# Fitting a nanobody to a Complex 1 LYR protein

How does a binder grip a surface where aromatic and aliphatic side chains lie among charges of both signs? It has to cover the greasy parts without stranding a polar group away from water. That was the problem posed by a largely helical site on the Complex 1 LYR protein domain-containing protein of Auriculariopsis ampla.

The target sequence: MPPMSGLQREVSALYRRALRMAARKDPAKRADWSTFVRYTFRTRAESVGPRDVGAIEYLMRQGRKQLELYEEESVRNCSVTSEMRAWDDAQRRRSPKDPQR

The starting nanobody: QVQLVESGGGSAQPGGSLRLSCAVSGSLDGLLYLGWFRQAPGKQRELVARIIAGPPIKNYADSVKGRFTISRDNGWNTVYLQSNSLKPEDSAVYYCNVKKLSRYSDDEDNYWGQGTQVTVSS

Computed backbone of the complex, before any changes:
């Protein structure tokens, strides 16, 4: 079995930390925060090639600093843009598609 | 590298309004946030409003929510603070601020303008 890359583990850990941040927000705001987190990780993952270690490492540093900001007590609201809403709506309409394949 | 020039400060009466502007020049690569801080005599500099980079997240101090609105033009060349329903406790020097992440390290760079005075008389 090939070992997981250390970088893949770091990306996954940051994603889980970001989802925990969203879960700690006030209940009325959690859905928007969660949509924001999922959308942001998806779009950033799509913006780099899997072998572009330098770009991935830069995005990871940026993501950690941004997450520190989002974790501040005074940062309570997240406004979902039209693009994020459209993406989230498309995710809901993928049923009854099971992404089987 | 980043230069910030504030304008729009001045005097107002309680209940009045002022619109602050900040002209931004230089590179915004690595931008974390930009916005406005203020400092009254004898107090520490405090956040007023900022726009956190990425999807627009606007973050306001509790003391100004509902009264102040931050906005920016599409190119990030100008940041505005519309300050309504002004109170004497809003009197301070207002500073435009940019915070960036360095490209090659975890260092963060803060840039500040010269400040613009807001005075609300009673």
């Amino acid at each position: 079995m090939p070992p997981m890359s250390g970088l893949q583990r770091e990306v996954s850990a940051l994603y889980r930390r970001a989802l925990r941040m969203a879960a700690r927000k006030d209940p009325a705001k959690r859905a928007d925060w969660s949509t924001f987190v999922r959308y942001t990780f998806r779009t950033r993952a799509e913006s780099v090639g899997p072998r572009d270690v330098g770009a991935i490492e830069y995005l990871m540093r940026q993501g950690r600093k941004q997450l520190e900001l989002y974790e501040e007590e005074s940062v309570r609201n997240c406004s979902v843009t039209s693009e994020m809403r459209a993406w989230d709506d498309a995710q809901r309409r993928r049923s009854p598609k099971d992404p089987q394949r | 590298q980043v230069q910030l020039v504030e304008s729009g400060g001045g005097s107002a009466q309680p209940g009045g309004s002022l619109r602050l502007s900040c002209a931004v020049s230089g590179s915004l690569d690595g931008l974390l946030y930009l916005g406005w801080f203020r400092q009254a005599p004898g107090k520490q500099r405090e956040l007023v409003a900022r726009i956190i980079a990425g999807p627009p997240i606007k973050n306001y101090a509790d003391s100004v929510k509902g009264r102040f609105t931050i906005s920016r033009d599409n190119g990030w060349n100008t940041v505005y603070l519309q300050s309504n329903s002004l109170k004497p406790e809003d009197s301070a020097v207002y500073y435009c601020n940019v915070k960036k992440l360095s490209r090659y390290s975890d260092d963060e760079d803060n840039y500040w303008g010269q400040g613009t005075q807001v005075t609300v008389s009673s």

Every structure and outcome here came from computation rather than measurement. Numbering runs sequentially along each chain, not by an antibody scheme.

At the start, the binder's CDR1 loop lay against target Lys65 and Leu69, CDR2 covered a patch around target Phe36 and Tyr70, and CDR3 followed the helix bearing target Tyr58 and Arg61. Each design was made from the best one so far, which we will call the parent.

## CDR1 and CDR3 along the target helix

We begin with Y33K in CDR1, which likely made a poorer binder than the parent. Both the tyrosine and the lysine rested against target Leu69. Presumably a broad ring suited that leucine better than a flexible, charged chain did.

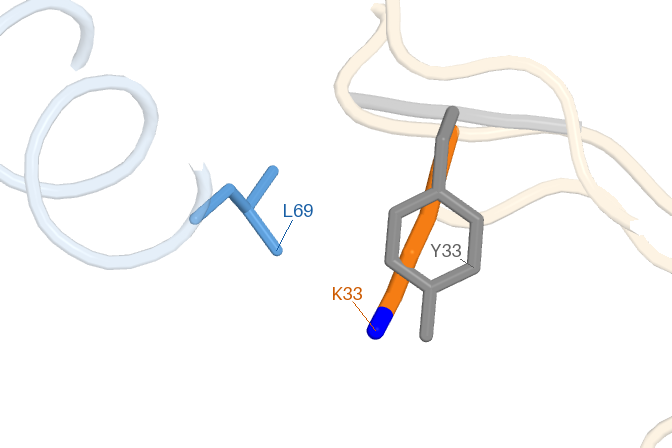
Y33K beside target Leu69, with the old side chain in gray, the new one in orange and the target in blue. Here and below, any dashes link polar atoms that lie close in one sampled model; a bond that most other predictions lack is treated as absent in the text.

According to the prediction, L101Y with S105Q in CDR3 left recognition of the target about the same. Tyr101 kept the leucine's contacts with target Arg61, Gln62 and Lys65, reached target Tyr58 and hydrogen-bonded to Arg61. Gln105, however, lost the serine's backbone hydrogen bond to that arginine. Gain and loss may have cancelled, and the parent stayed.

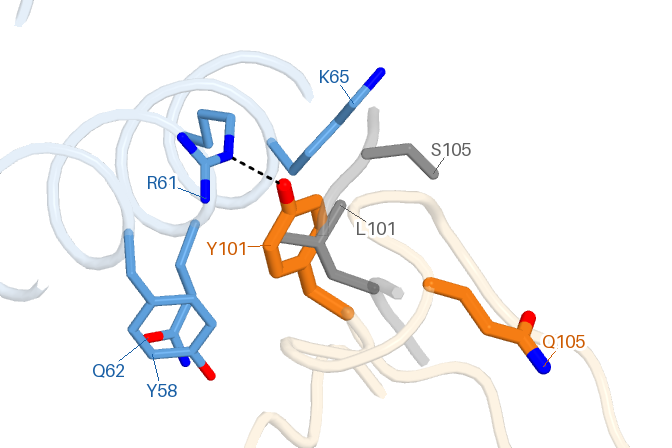
L101Y and S105Q with target Tyr58, Arg61, Gln62 and Lys65.

## CDR2 near target Leu69, CDR3 near target Arg61

The design carrying R50V in CDR2 and R103Q in CDR3 was predicted to be a far weaker binder. Arg50 had formed a salt bridge with target Glu72, whereas valine only grazed target Leu69. Gln103 gave up the contacts with target Tyr58 and Arg61, and binder Asn59 lost its hydrogen bond to target Ser74. The salt bridge was a plausible culprit, but the two substitutions were not separated.

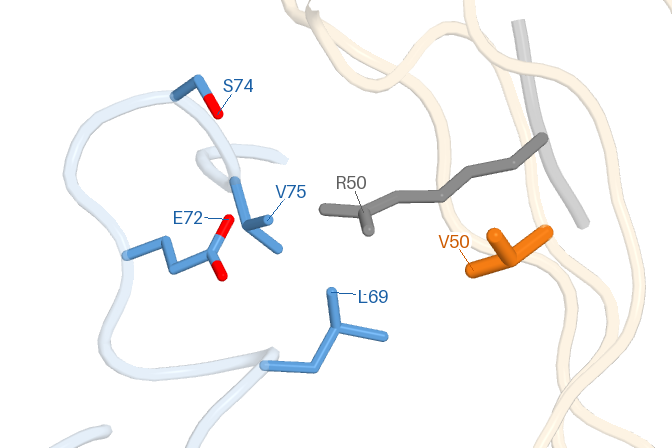
R50V with target Leu69, Glu72, Ser74 and Val75.

Pairing I52Y in CDR2 with D106Y in CDR3 gave a large loss in predicted affinity. Ile52 had nestled among target Leu69, Tyr70 and Val75, and Asp106 had leaned on target Arg61. A tyrosine might have crowded either spot, but this binder could not be placed reliably, so its contacts were unknown.

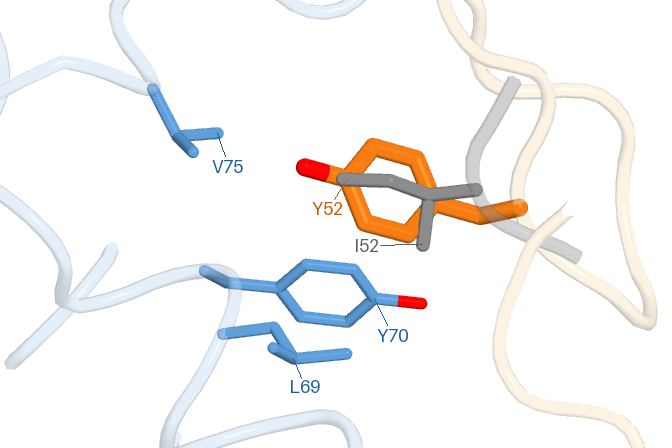
I52Y with target Leu69, Tyr70 and Val75.

With D106E alone, the binder was likely on par with the parent. The longer carboxylate side chain stayed against target Arg61 and added a salt bridge to it. Exposed ion pairs often gain little over contact with water, which may explain the tie. Asp106 remained.

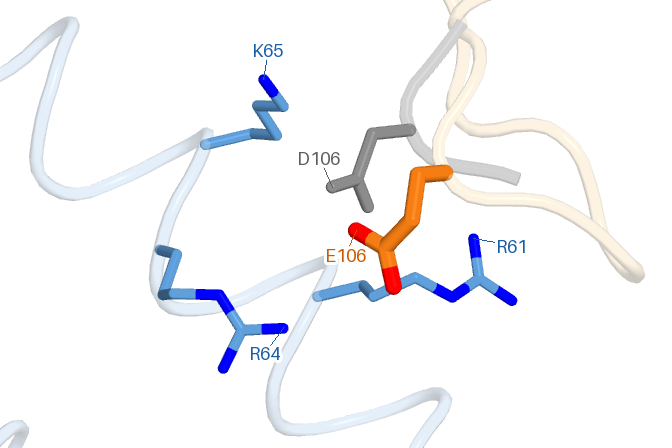
D106E with target Arg61, Arg64 and Lys65.

As modelled, S102P with R103P in CDR3 probably enhanced recognition of the target. Both positions lost their backbone hydrogen bonds to target Arg61, while Pro103 kept the contact with target Tyr58 and Pro102 just brushed that ring. The contacts did not explain the gain. Proline restricts the backbone, so perhaps the stiffer loop paid less to adopt its bound shape. This design became the parent.

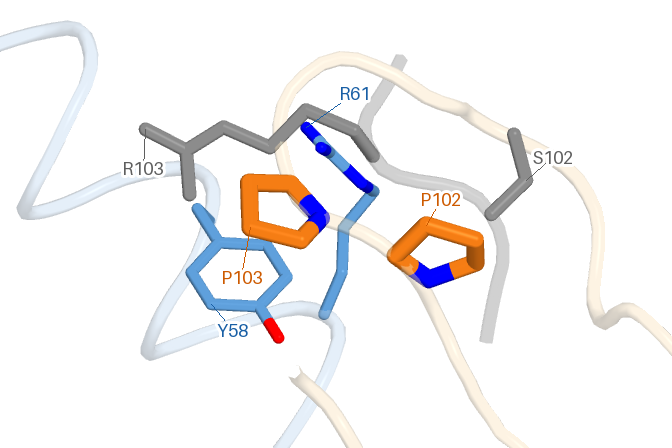
S102P and R103P with target Tyr58 and Arg61.

## The tip of CDR2

The G54D design, built on those prolines, was predicted to be the stronger binder. Glycine had made no lasting contact, but Asp54 formed a backbone hydrogen bond to target Arg44. Binder Ala53 gained one to target Gln66, and binder Asn59 took over from Ile52 against target Val75. An acid near an arginine is chemically reasonable, although no salt bridge appeared, so the benefit may have come from how the loop settled. Asp54 was carried forward.

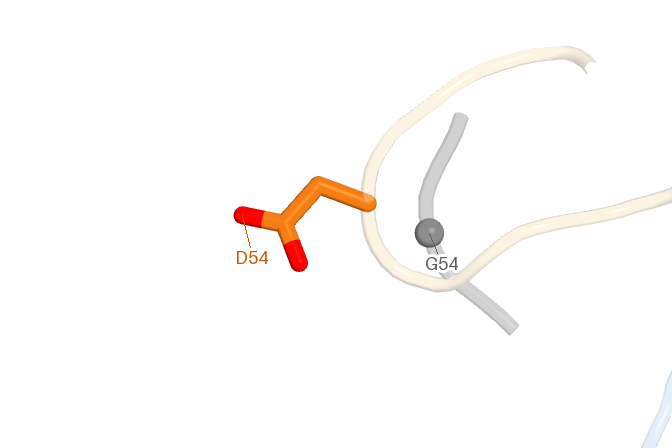
G54D in the binder, with no target residue near enough to be drawn.

## CDR3 opposite target Tyr58 and Gln62

Combining K99L and L101H in CDR3 brought a large drop in predicted affinity. Position 99 had no stable contact before or after. His101 did what the leucine did in this parent, making a backbone hydrogen bond to target Tyr58 and lying against target Arg61. Farther away, CDR2 lost contacts with target Gln66, Tyr70 and Ser74. A new salt bridge from binder Asp106 to target Arg61 apparently did not compensate.

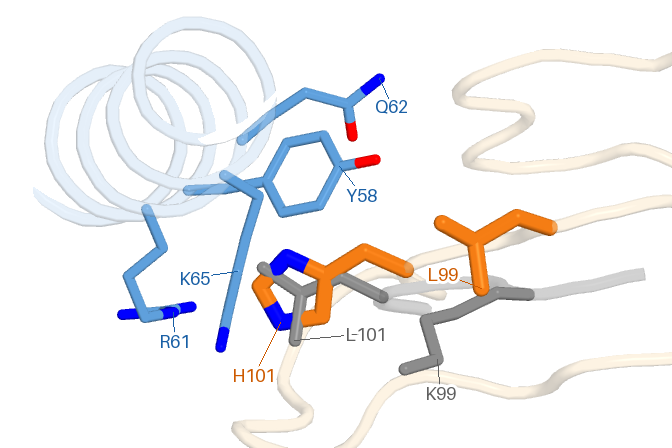
K99L and L101H with target Tyr58, Arg61, Gln62 and Lys65.

L31F in CDR1 together with L101P likely made a much poorer binder than the parent. Leu31's backbone hydrogen bond to target Gln62 gave way to a glancing contact with target Gln66. Pro101 sat against Gln62, having lost the bond to target Tyr58 and the contact with target Arg61. Proline lacks an amide hydrogen and could have distorted this stretch, though either substitution might have been responsible.

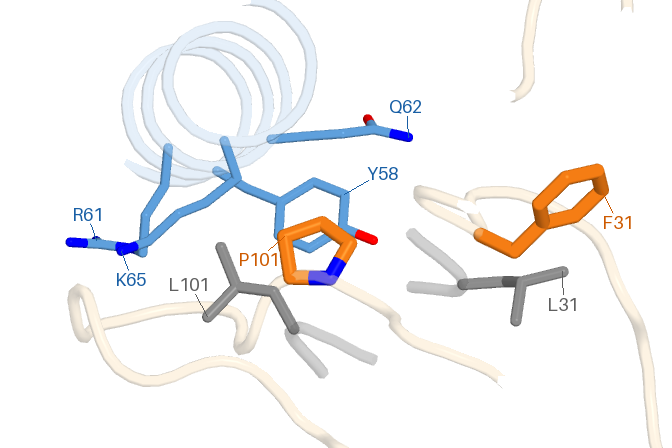
L31F and L101P with target Tyr58, Arg61, Gln62 and Lys65.

By itself, L101H was predicted to impair recognition severely. Histidine touched target Tyr58, Gln62 and Lys65, but lost the backbone bond to Tyr58 and the contact with target Arg61. The backbone bonds of binder Leu31, Ala53 and Asp54 to the target went too. So histidine could do the damage without K99L. Size alone seemed an unlikely reason, since tyrosine had been tolerated in an earlier pair; perhaps this more polar ring seated the loops differently.

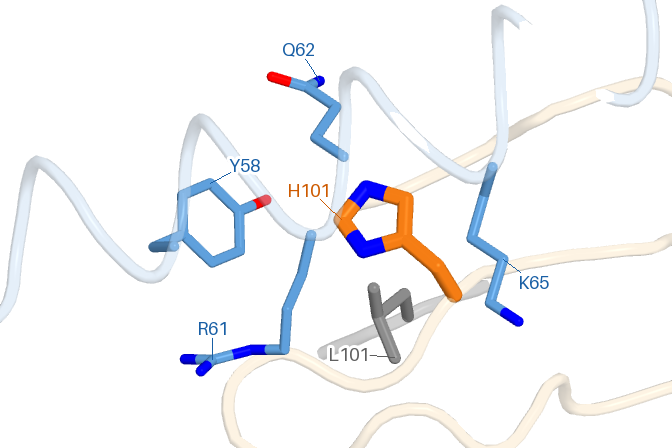
L101H with target Tyr58, Arg61, Gln62 and Lys65.

## CDR2 and the aromatic patch

The design with I57V and K58L in CDR2 was computed to be the stronger binder. Val57 held on to target Trp33, Phe36 and Tyr70 while releasing target Cys78. Leu58 skimmed target Asn77, where lysine had had no regular partner, and binder Ile52 gained contact with target Tyr70. A smaller side chain may have let the loop sit closer, or removing a charge may have helped. Both substitutions passed into the parent.

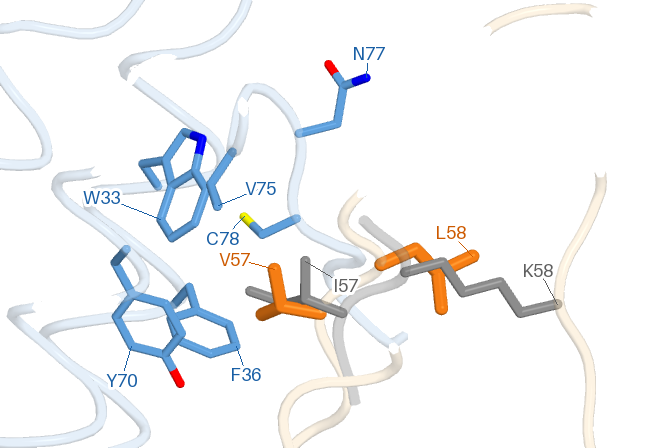
I57V and K58L with target Trp33, Phe36, Tyr70, Val75, Asn77 and Cys78.

P55I in CDR2 with P102F in CDR3 led to a large predicted affinity loss. Locally little changed: Ile55 still met target Phe36 and Met84, and Phe102 still only brushed target Tyr58 and Arg61. Yet binder Asp54 lost its bond to target Arg44, and binder Leu101 and Pro103 lost their hold on Tyr58, despite gains elsewhere. One or both of the replaced prolines may have been positioning their neighbours.

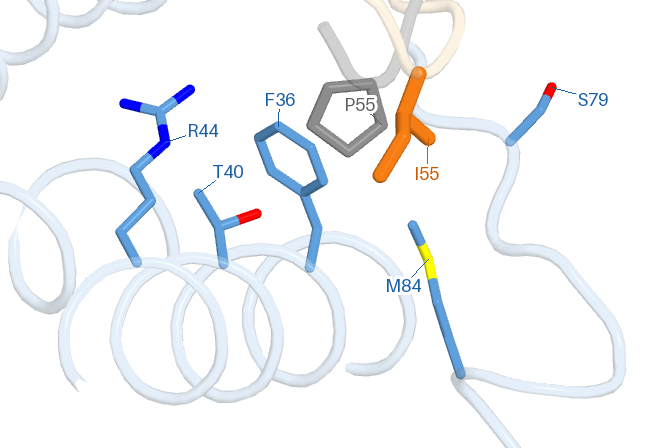
P55I with target Phe36, Thr40, Arg44, Ser79 and Met84.

## Around target Gln66

A53F in CDR2 and Y104R in CDR3 likely made a poorer binder than the parent. Phe53 kept the backbone hydrogen bond to target Gln66, but its ring found no new partner. Tyr104 had made no consistent contact, and arginine there came just within reach of target Arg61. Unused bulk or neighbouring positive charges could have hurt, but the contacts did not settle it.

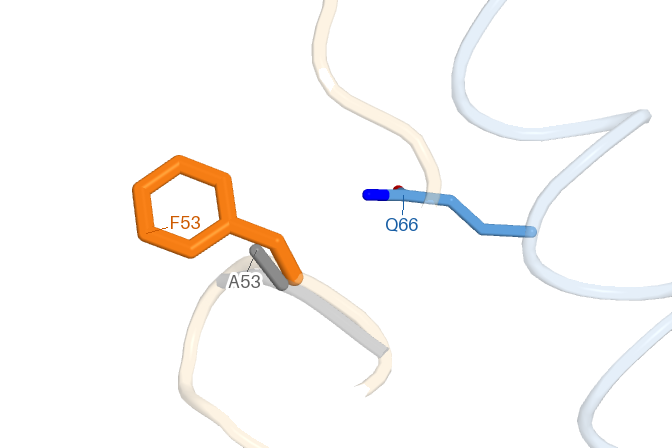
A53F beside target Gln66.

In the computation, L32G in CDR1 probably impaired recognition. Leucine had covered target Lys65 and Gln66, whereas glycine scarcely reached target Leu69. CDR3 also rearranged, trading the backbone bonds of binder Leu101 and Ser105 for others. Removing the side chain plausibly cost both packing and support for the adjacent loop.

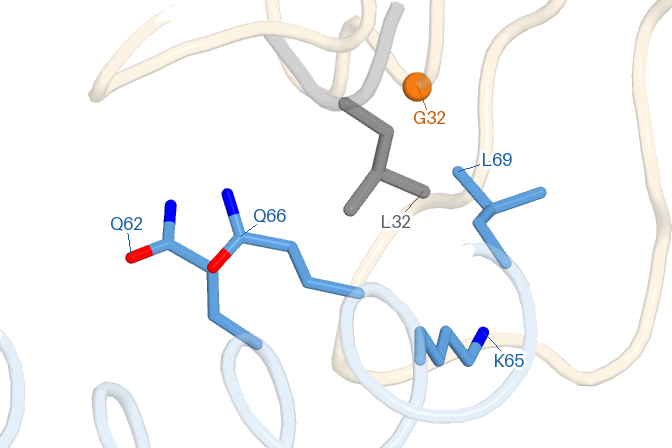
L32G with target Gln62, Lys65, Gln66 and Leu69.

## CDR3 against the basic helix

The L101K and P103L design was expected to be the weaker binder. Lys101 only grazed target Tyr58 and Gln62, losing leucine's backbone bond and close packing. Leu103 left Tyr58, and binder Ser105 lost its bond to target Arg61. Repulsion from target Arg61 and Lys65 may have contributed, as may a looser loop.

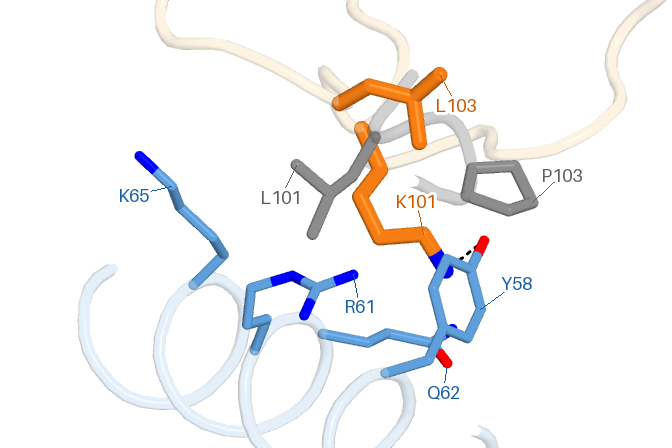
L101K and P103L with target Tyr58, Arg61, Gln62 and Lys65.

L101I with S105W gave roughly equal predicted affinity. Isoleucine preserved leucine's contacts and added target Lys65. Trp105 lay against target Arg61 in place of serine's backbone bond, while binder Pro103 slipped off target Tyr58. It looked like an even exchange, and the parent was retained.

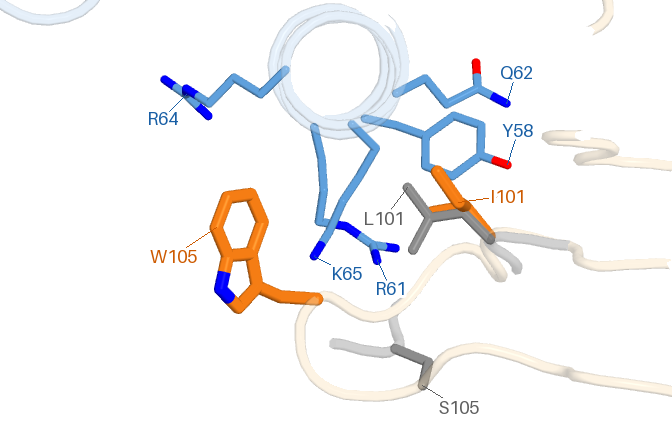
L101I and S105W with target Tyr58, Arg61, Gln62, Arg64 and Lys65.

## The interface as a whole

The best design carried G54D, I57V, K58L, S102P and R103P. It was predicted to bind far better than the start, with a confidently modelled interface.

Its sequence: QVQLVESGGGSAQPGGSLRLSCAVSGSLDGLLYLGWFRQAPGKQRELVARIIADPPVLNYADSVKGRFTISRDNGWNTVYLQSNSLKPEDSAVYYCNVKKLPPYSDDEDNYWGQGTQVTVSS

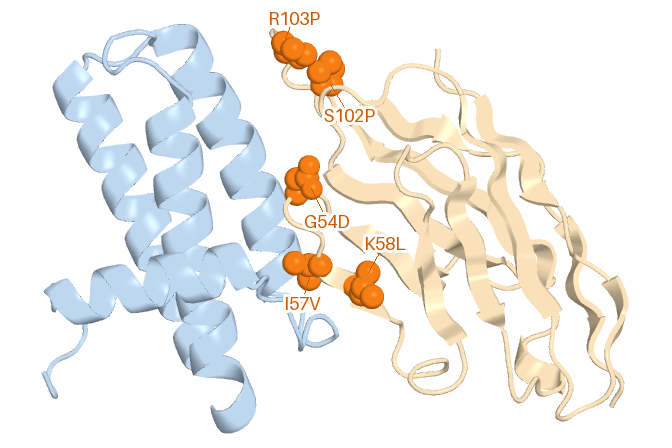
The final complex, with the target in pale blue, the binder in pale orange and the side chains that differ from the start as orange spheres.

So what did this target want? In CDR2, the predictions favored compact hydrophobic side chains: binder Ile52 against target Leu69 and Tyr70, Pro55 against target Phe36 and Met84, and Val57, introduced with Leu58, on the aromatic patch. Around these they favored polar contacts, from binder Arg50 to target Glu72, Asp54 to target Arg44, and Asn59 to target Ser74.

Along the helix, they favored the packing of binder Leu32 and Tyr33, an aliphatic residue such as leucine or isoleucine at 101, and the proline pair at 102 and 103. They disfavored glycine at 32, lysine at 33 and histidine at 101. With less certainty, because these came in pairs, they also disfavored losing Arg50, adding bulk at 52, 53 or 55, and placing lysine or proline at 101. Above all, they seemed to favor side chains that kept the loops seated over ones that merely added a contact.